An antibody Fv against an actinomycete DUF3052 protein

The surface covered by this antibody Fv, on a DUF3052 domain-containing protein from Actinomycetes, comprised a helix bearing charged and nonpolar side chains, the neighboring strands and nearby loops. All structures and binding outcomes described here came from prediction, and none was measured.

Target sequence: MGLVSMADPTPSAPQARKLGLKPGLRLAVINQPAGWSFAEAPVDLELVNEGPADVILAFFTTMAEVADRYPVLGERIRPAGGLWIAWPRRAAGHRSDIDGDVLRELILPTGLVDNKNAAIDEDWSGLRFVWRLNQR

Starting Fv: VH: QITLKESGPTLVKPTQTLTLTCTFSGFSLSTTGLEISWIRQPPGKALEWLASILSNDVKFNNPSLKSRLTVTKDTSKNQVVLTMTNMDPVDTATYYCARRSFDGRDNEIKAIWGQGTLVTVSS VL: DIQMTQSPSSLSTSVGDRVTITCRASQDDGSKVAWYQQKPGKAPKLLIYADDKLESGVASRFSGSGSGTDFTFTISSLQPEDVATYFCQQLSAELYTFGQGTKLEIK

Modelled complex:
Amino acid sequence: MGLVSMADPTPSAPQARKLGLKPGLRLAVINQPAGWSFAEAPVDLELVNEGPADVILAFFTTMAEVADRYPVLGERIRPAGGLWIAWPRRAAGHRSDIDGDVLRELILPTGLVDNKNAAIDEDWSGLRFVWRLNQR
Amino acid sequence: QITLKESGPTLVKPTQTLTLTCTFSGFSLSTTGLEISWIRQPPGKALEWLASILSNDVKFNNPSLKSRLTVTKDTSKNQVVLTMTNMDPVDTATYYCARRSFDGRDNEIKAIWGQGTLVTVSS
Amino acid sequence: DIQMTQSPSSLSTSVGDRVTITCRASQDDGSKVAWYQQKPGKAPKLLIYADDKLESGVASRFSGSGSGTDFTFTISSLQPEDVATYFCQQLSAELYTFGQGTKLEIK
């Protein structure tokens, strides 16, 4: 192990940048799949199990799970946090009843809105939801 | 084959209300997560997004035009209607409707456009 | 508000030449960019979506690249039928922002 941290002015890892992970934020990970981990360990974040969060990364495999959990998760990110919904990526050969169209149909009537679309990694699709400005 | 077609008046007088209709074939407005958008392009200028409506009636409007725009849909006719009040000569443009959806494999956004209809606002 | 700044505003070059057009977003919010071709009197035609994915039925000489705030559209070998205006679009649920366009002509 060298002196990497002292001489490393590089920006945050690509996955962390996608997810909006910045020092000092509260991060919750919901339903983390067995064996799954971040591409690089998030640093300088507060991991929270319950209560307010600035970023939630929530893994689901069915729309039924999404429908059950998203209302509570949405309240946890008020007023300005982001809820990432992650689901099995079809381009990687996985199957799921979740996709961007179905998620938007379910969630947009509540005042949450998607503002970012990105694969979490090779196996997980992601869509980030935030409260509309007039709902915060 | 999916198609969208804009229809409505080609000439409107200042202060009048414009009503444009987007008619679809090859898909239904009841399609899950369907989003129809209105976009305009003044002659020789950049495109400007106006408003969007989803199959479940969620709506988004361009904030700079919000008070002038109404978007509604008629699922039985496979139509979306744009109403824009208090027309002015600066609103002369080609008006397009477009369908936006996520692709099924990569969950990436795509759009299909109608051919557009020119609306001239003049005395 | 995010603004898309496209350059150059116009370009004149020869058949067979490589064409490069750029868009710069005023902020990096992670949104992806689409590229359109528009011929006079016609609706915009989607060529590239999600930064670098070629739309079905679009010729392979068209490509896109870039990330963050800097995005590039390329025609590897200009053909006569490519005379058009090209523009980028950043797409999000609340904001649809278009670049100003690049008029492409052949010498």

Numbering runs sequentially along each chain. Binder residues are marked heavy or light, and all others belong to the target. Each variant was built on the best design so far, called the reference, and compared with it.

The first edit, light Lys32 to Asn, was computed to be highly favorable. The lysine had only grazed Asn117. The asparagine hydrogen-bonded to the side chain and backbone of Asn117, lay against Lys116 and made a backbone-to-backbone bond with Asn115. A short, neutral amide probably suited this strand better than a long cation beside Lys116. This variant became the reference.

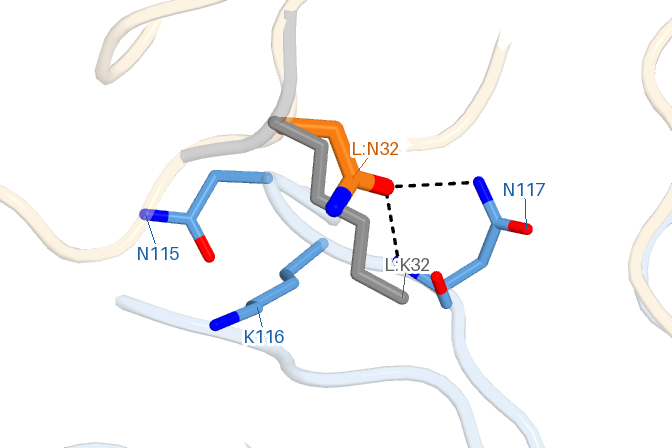
Light Lys32 to Asn by target Asn115, Lys116 and Asn117 (blue), with the old side chain gray, the new one orange and the old binder laid onto the new pose. Dashes in these pictures mark polar contacts in a single prediction; the description keeps to bonds found in a majority of the models.

A variant combining heavy Leu54 to Phe, light Gly30 to Leu and light Ala93 to Gly was expected to be a stronger binder. The phenylalanine kept contact with Leu108 and also reached Arg104. Light Leu30 rested on Gly20 and Arg128 and bonded to Lys116 through its backbone, where glycine had hardly engaged, while light Gly93 gave up Leu133. Light Asp51 also gained a salt bridge to Lys116. The added packing may have helped, though no single edit could be credited. All three were carried forward.

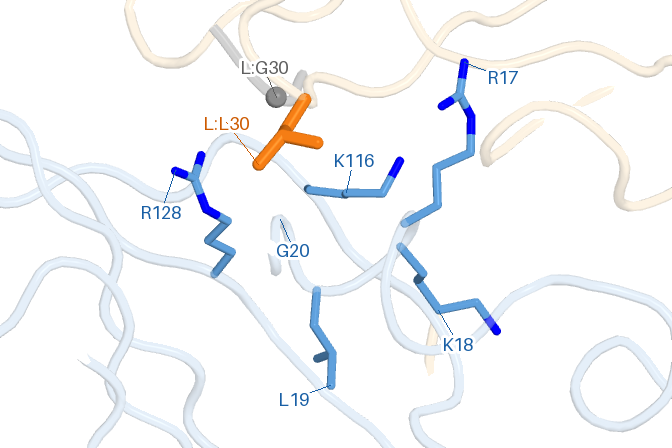
Light Gly30 to Leu near target Gly20, Lys116 and Arg128.

Heavy Asn107 to Tyr, light Gly93 to Asp and light Glu94 to Gly together left predicted binding about the same, so the reference stood. The tyrosine still lay along the strands but lacked the asparagine's hydrogen bonds to Ala118, Ala119, Ser125 and Gly126. Light Asp93 took over the Arg132 salt bridge and Leu133 backbone bond from light Glu94, suggesting that either position could supply the acid.

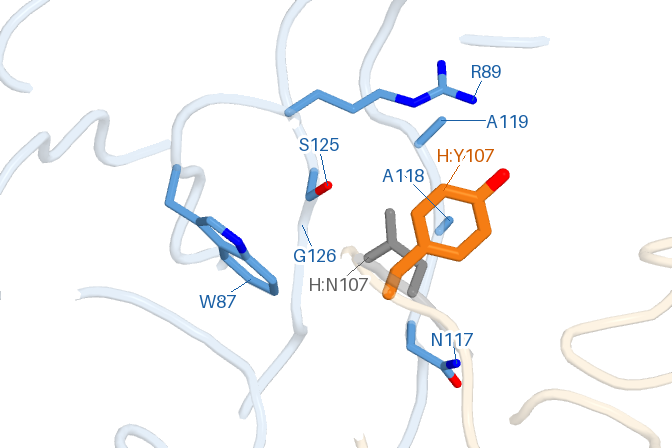
Heavy Asn107 to Tyr among target Asn117, Ala118, Ala119 and Ser125.

Combining heavy Asn56 to His, heavy Ser101 to His and light Ala50 to Lys was computed to be unfavorable. Heavy His56 bonded to Glu105 but no longer to its backbone, heavy His101 stayed marginal, and light Lys50 reached Asn117. Heavy Phe54 lost Arg104 and heavy Val58 lost Leu108, so poorer seating on the helix was one possible cause.

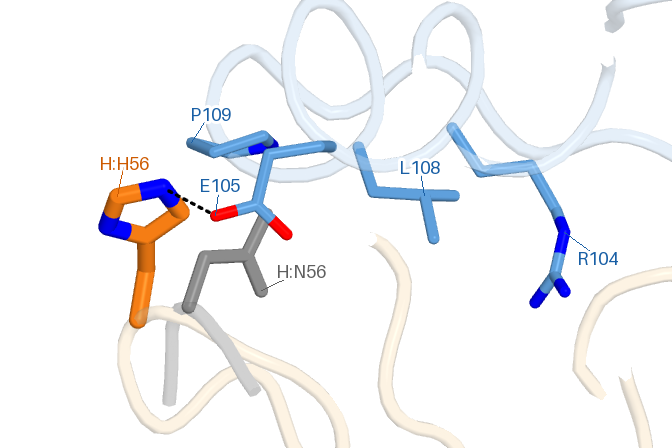
Heavy Asn56 to His beside target Glu105, Leu108 and Pro109.

With light Asn32 to Leu, the Fv was expected to be a far weaker binder. Leucine still touched Lys116 and Asn117, but the position's hydrogen bonds vanished, as did the salt bridge from light Asp51 to Lys116. Because the two side chains are similar in size, the result pointed to a need for the polar amide.

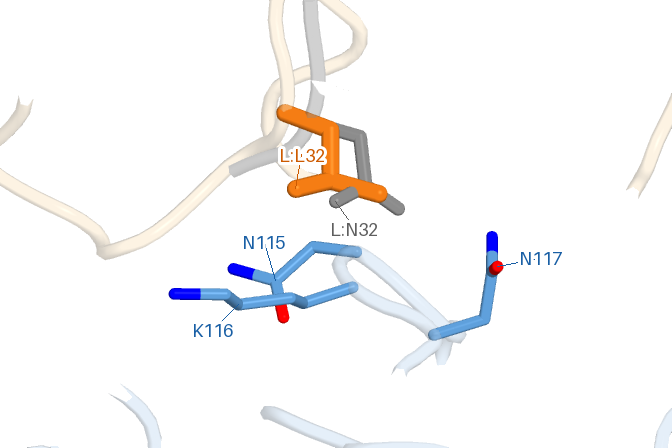
Light Asn32 to Leu with target Asn115, Lys116 and Asn117.

Heavy Val58 to Lys, heavy Ser101 to Ile and heavy Asn107 to His were jointly computed to be very unfavorable. In the reference, the valine had covered Leu108 and Pro109, the serine had skimmed Asp101, and the asparagine had bonded to the strands. The variant could not be placed reliably on the target, so no new contacts were available to explain the loss.

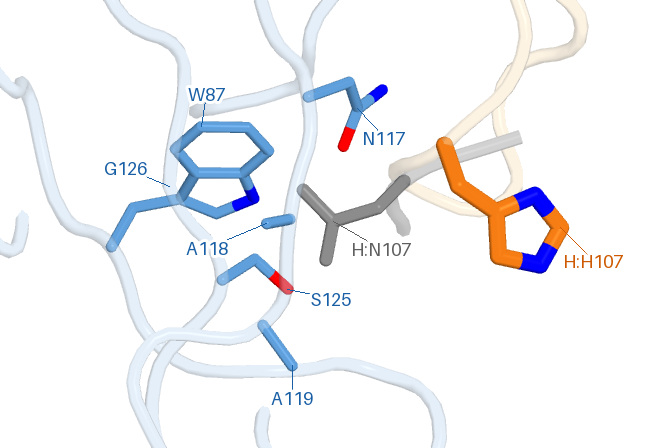
Heavy Asn107 to His with target Asn117, Ala118, Ala119 and Ser125.

Changing light Asp29 to Ile was expected to give a weaker binder. The aspartate's backbone had bonded to Asn115 and Arg128, whereas isoleucine merely brushed Lys116. Neighboring light Leu30 lost its Lys116 bond and Arg128 packing, suggesting that the aspartate had helped position the loop.

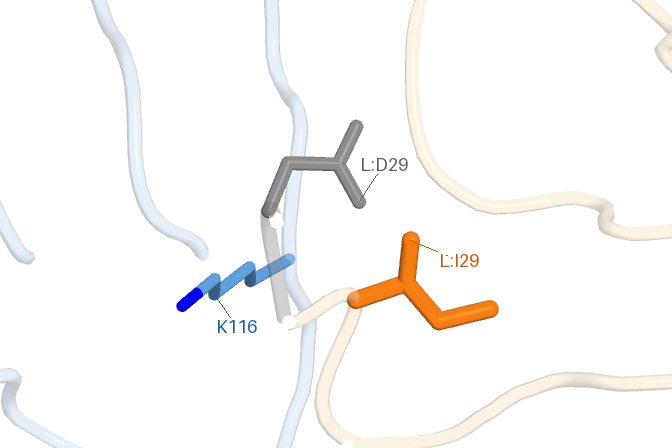
Light Asp29 to Ile near target Lys116, with the old binder laid onto the new pose.

The edit of heavy Asp106 to Leu was computed to be strongly unfavorable. Aspartate had nestled against Arg89 and Arg90 and hydrogen-bonded to Ser125 and the backbones of Arg90 and Ala91. Leucine found no lasting contact, and heavy Asn107 lost some of its own. This basic, polar patch apparently suited a small acid much better than a hydrocarbon.

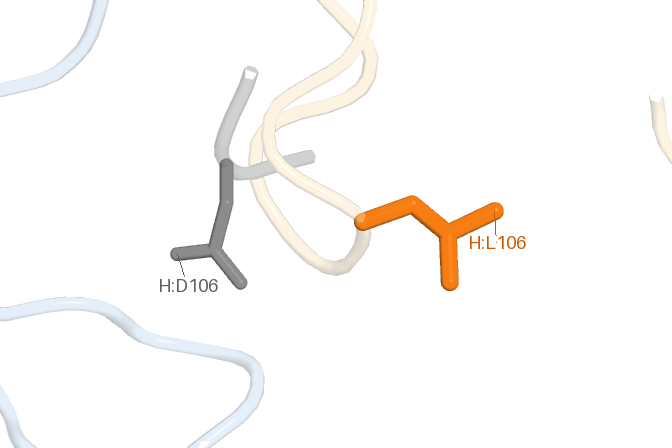
Heavy Asp106 to Leu, with the old binder laid onto the new pose.

Heavy Asn56 to Ser was computed to be roughly neutral and was not retained. Serine gave up the bond to the Glu105 backbone and scarcely reached Glu105 or Pro109, implying that the asparagine's contacts had contributed little.

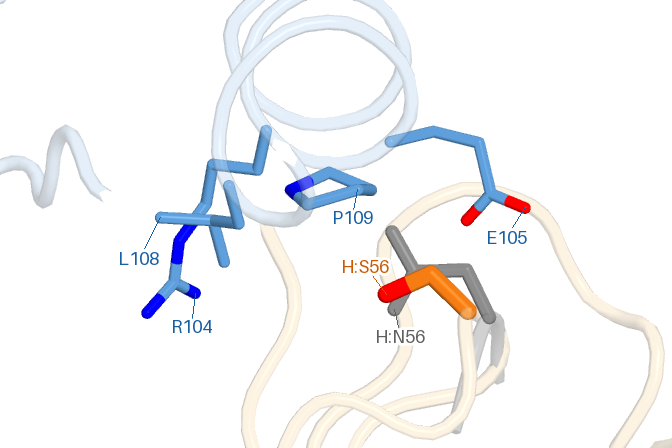
Heavy Asn56 to Ser beside target Glu105 and Pro109.

The variant with heavy Phe60 to Ile was expected to be a much weaker binder. The ring had spanned Val113 and Arg132, but isoleucine reached only the arginine, which also lost its backbone bond from heavy Lys59 and its salt bridge with light Glu94. The broad aromatic face may have held Arg132 in place for those partners.

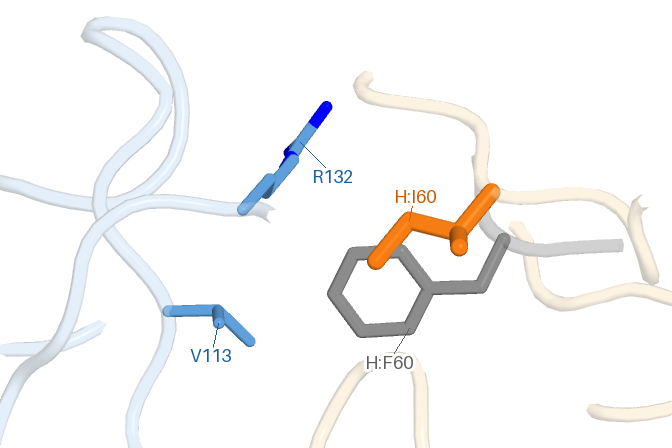
Heavy Phe60 to Ile with target Val113 and Arg132.

Taken together, heavy Phe102 to Leu, light Gly93 to Ala and light Glu94 to Asp were computed to be unfavorable. Leucine kept Gly100, Arg104 and Leu127 but no longer packed against Asp101 or Asn117. Light Ala93 touched Leu133, and light Asp94 preserved the glutamate's contacts. The missing ring was a plausible cause, though it was not tested alone.

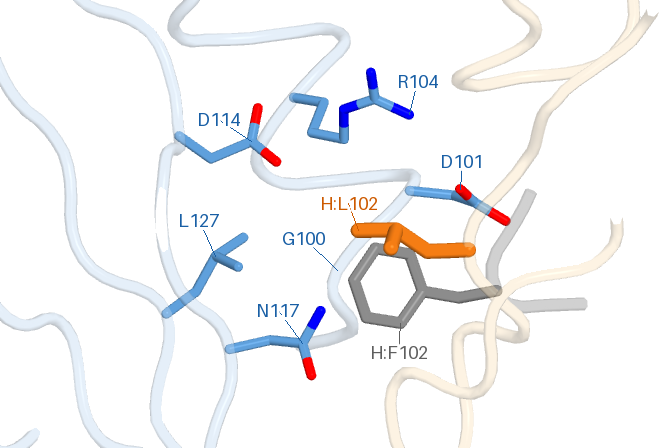
Heavy Phe102 to Leu among target Asp101, Arg104, Asn117 and Leu127.

An Fv carrying heavy Glu35 to Arg, heavy Gly104 to Ile and light Tyr96 to Arg was expected to be a far weaker binder. The glutamate's salt bridge with Arg104 gave way to one between heavy Arg35 and Asp101, and light Arg96 put positive charge near Arg104. The pose changed, with heavy Ile104 meeting Arg95 and Asp97. Charge repulsion probably contributed, but could not be separated from the loss of the glycine.

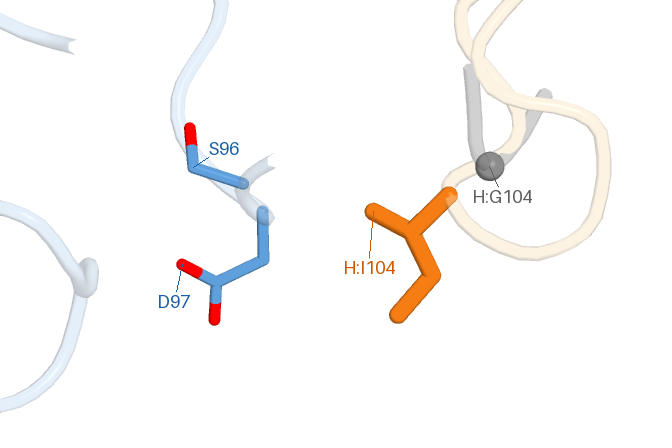
Heavy Gly104 to Ile near target Ser96 and Asp97, with the old binder laid onto the new pose.

The set of heavy Gly33 to Ser, heavy Asn56 to Thr and light Asp29 to Thr was computed to be unfavorable. Serine replaced the glycine's backbone bond to Glu105 with a side-chain bond, while heavy Thr32 lost Val102 and Glu105. Both new threonines lacked their predecessors' hydrogen bonds, so the cost could have arisen in either chain.

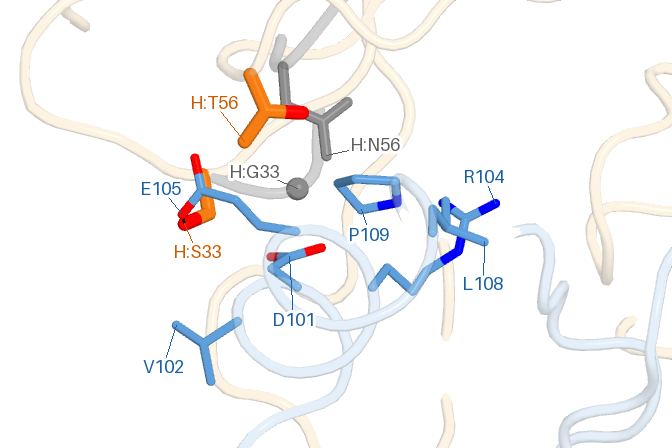
Heavy Gly33 to Ser and heavy Asn56 to Thr along target Asp101, Val102, Glu105 and Pro109.

When heavy Gly33 to Ser came with heavy Phe102 to Tyr and heavy Asn107 to Asp, a weaker binder was expected. Heavy Thr32 lost the same contacts, and the tyrosine lacked the phenylalanine's packing against Arg104 and Leu127. The aspartate gained a salt bridge to Arg89 but lost the bonds to the strand backbones, perhaps because a carboxylate cannot donate hydrogen bonds.

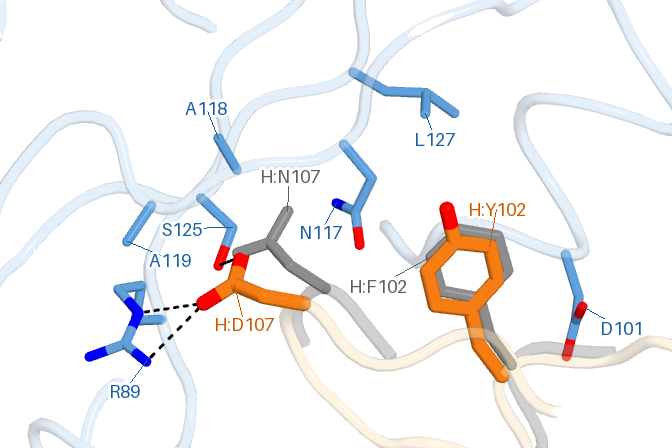
Heavy Asn107 to Asp and heavy Phe102 to Tyr with target Arg89, Asp101, Asn117 and Leu127.

Heavy Gly33 to His, made alone, was computed to be unfavorable. Histidine touched Asp101 and bonded to Glu105, but the glycine's backbone bond disappeared and heavy Thr32 again lost Val102 and Glu105. As with serine, a side chain here seemed to keep the loop from lying close to the helix.

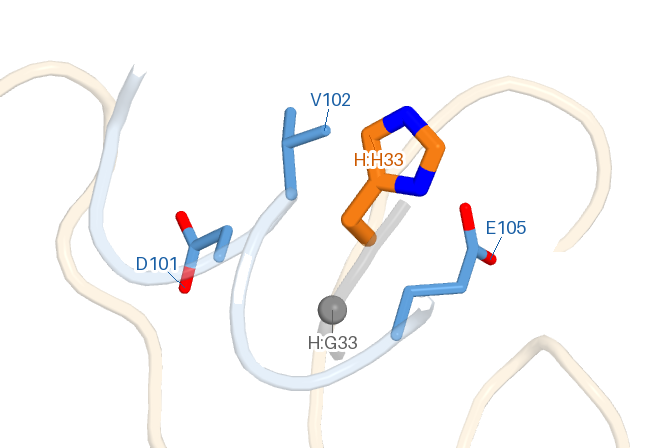
Heavy Gly33 to His beside target Asp101, Val102 and Glu105.

The best design was the second variant, which carried light Lys32 to Asn, heavy Leu54 to Phe, light Gly30 to Leu and light Ala93 to Gly. It was expected to be a far stronger binder than the starting Fv, and its interface was modelled with confidence.

Final Fv: VH: QITLKESGPTLVKPTQTLTLTCTFSGFSLSTTGLEISWIRQPPGKALEWLASIFSNDVKFNNPSLKSRLTVTKDTSKNQVVLTMTNMDPVDTATYYCARRSFDGRDNEIKAIWGQGTLVTVSS VL: DIQMTQSPSSLSTSVGDRVTITCRASQDDLSNVAWYQQKPGKAPKLLIYADDKLESGVASRFSGSGSGTDFTFTISSLQPEDVATYFCQQLSGELYTFGQGTKLEIK

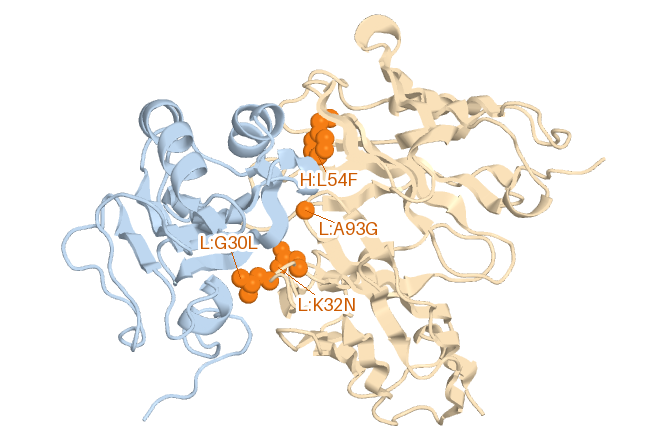
The final complex, with the target pale blue, the binder pale orange and side chains that differ from the start as orange spheres.

For this target, the predictions most clearly favored a small amide at light 32 along the Asn115 to Asn117 strand, a small acid at heavy 106 by Arg89 and Arg90, and an aromatic ring at heavy 60 over Val113 and Arg132. They also favored glycine at heavy 33 and aspartate at light 29. Grouped edits gave less certain support to phenylalanines at heavy 54 and 102, leucine at light 30, an acid at heavy 35 facing Arg104, and another at light 93 or 94 facing Arg132. Heavy 56 tolerated serine, and heavy 107 accepted tyrosine in one combination. The changes to avoid, by these predictions, were aliphatic replacements for the key polar residues or the heavy 60 ring, added bulk at heavy 33, and probably more positive charge near Arg104.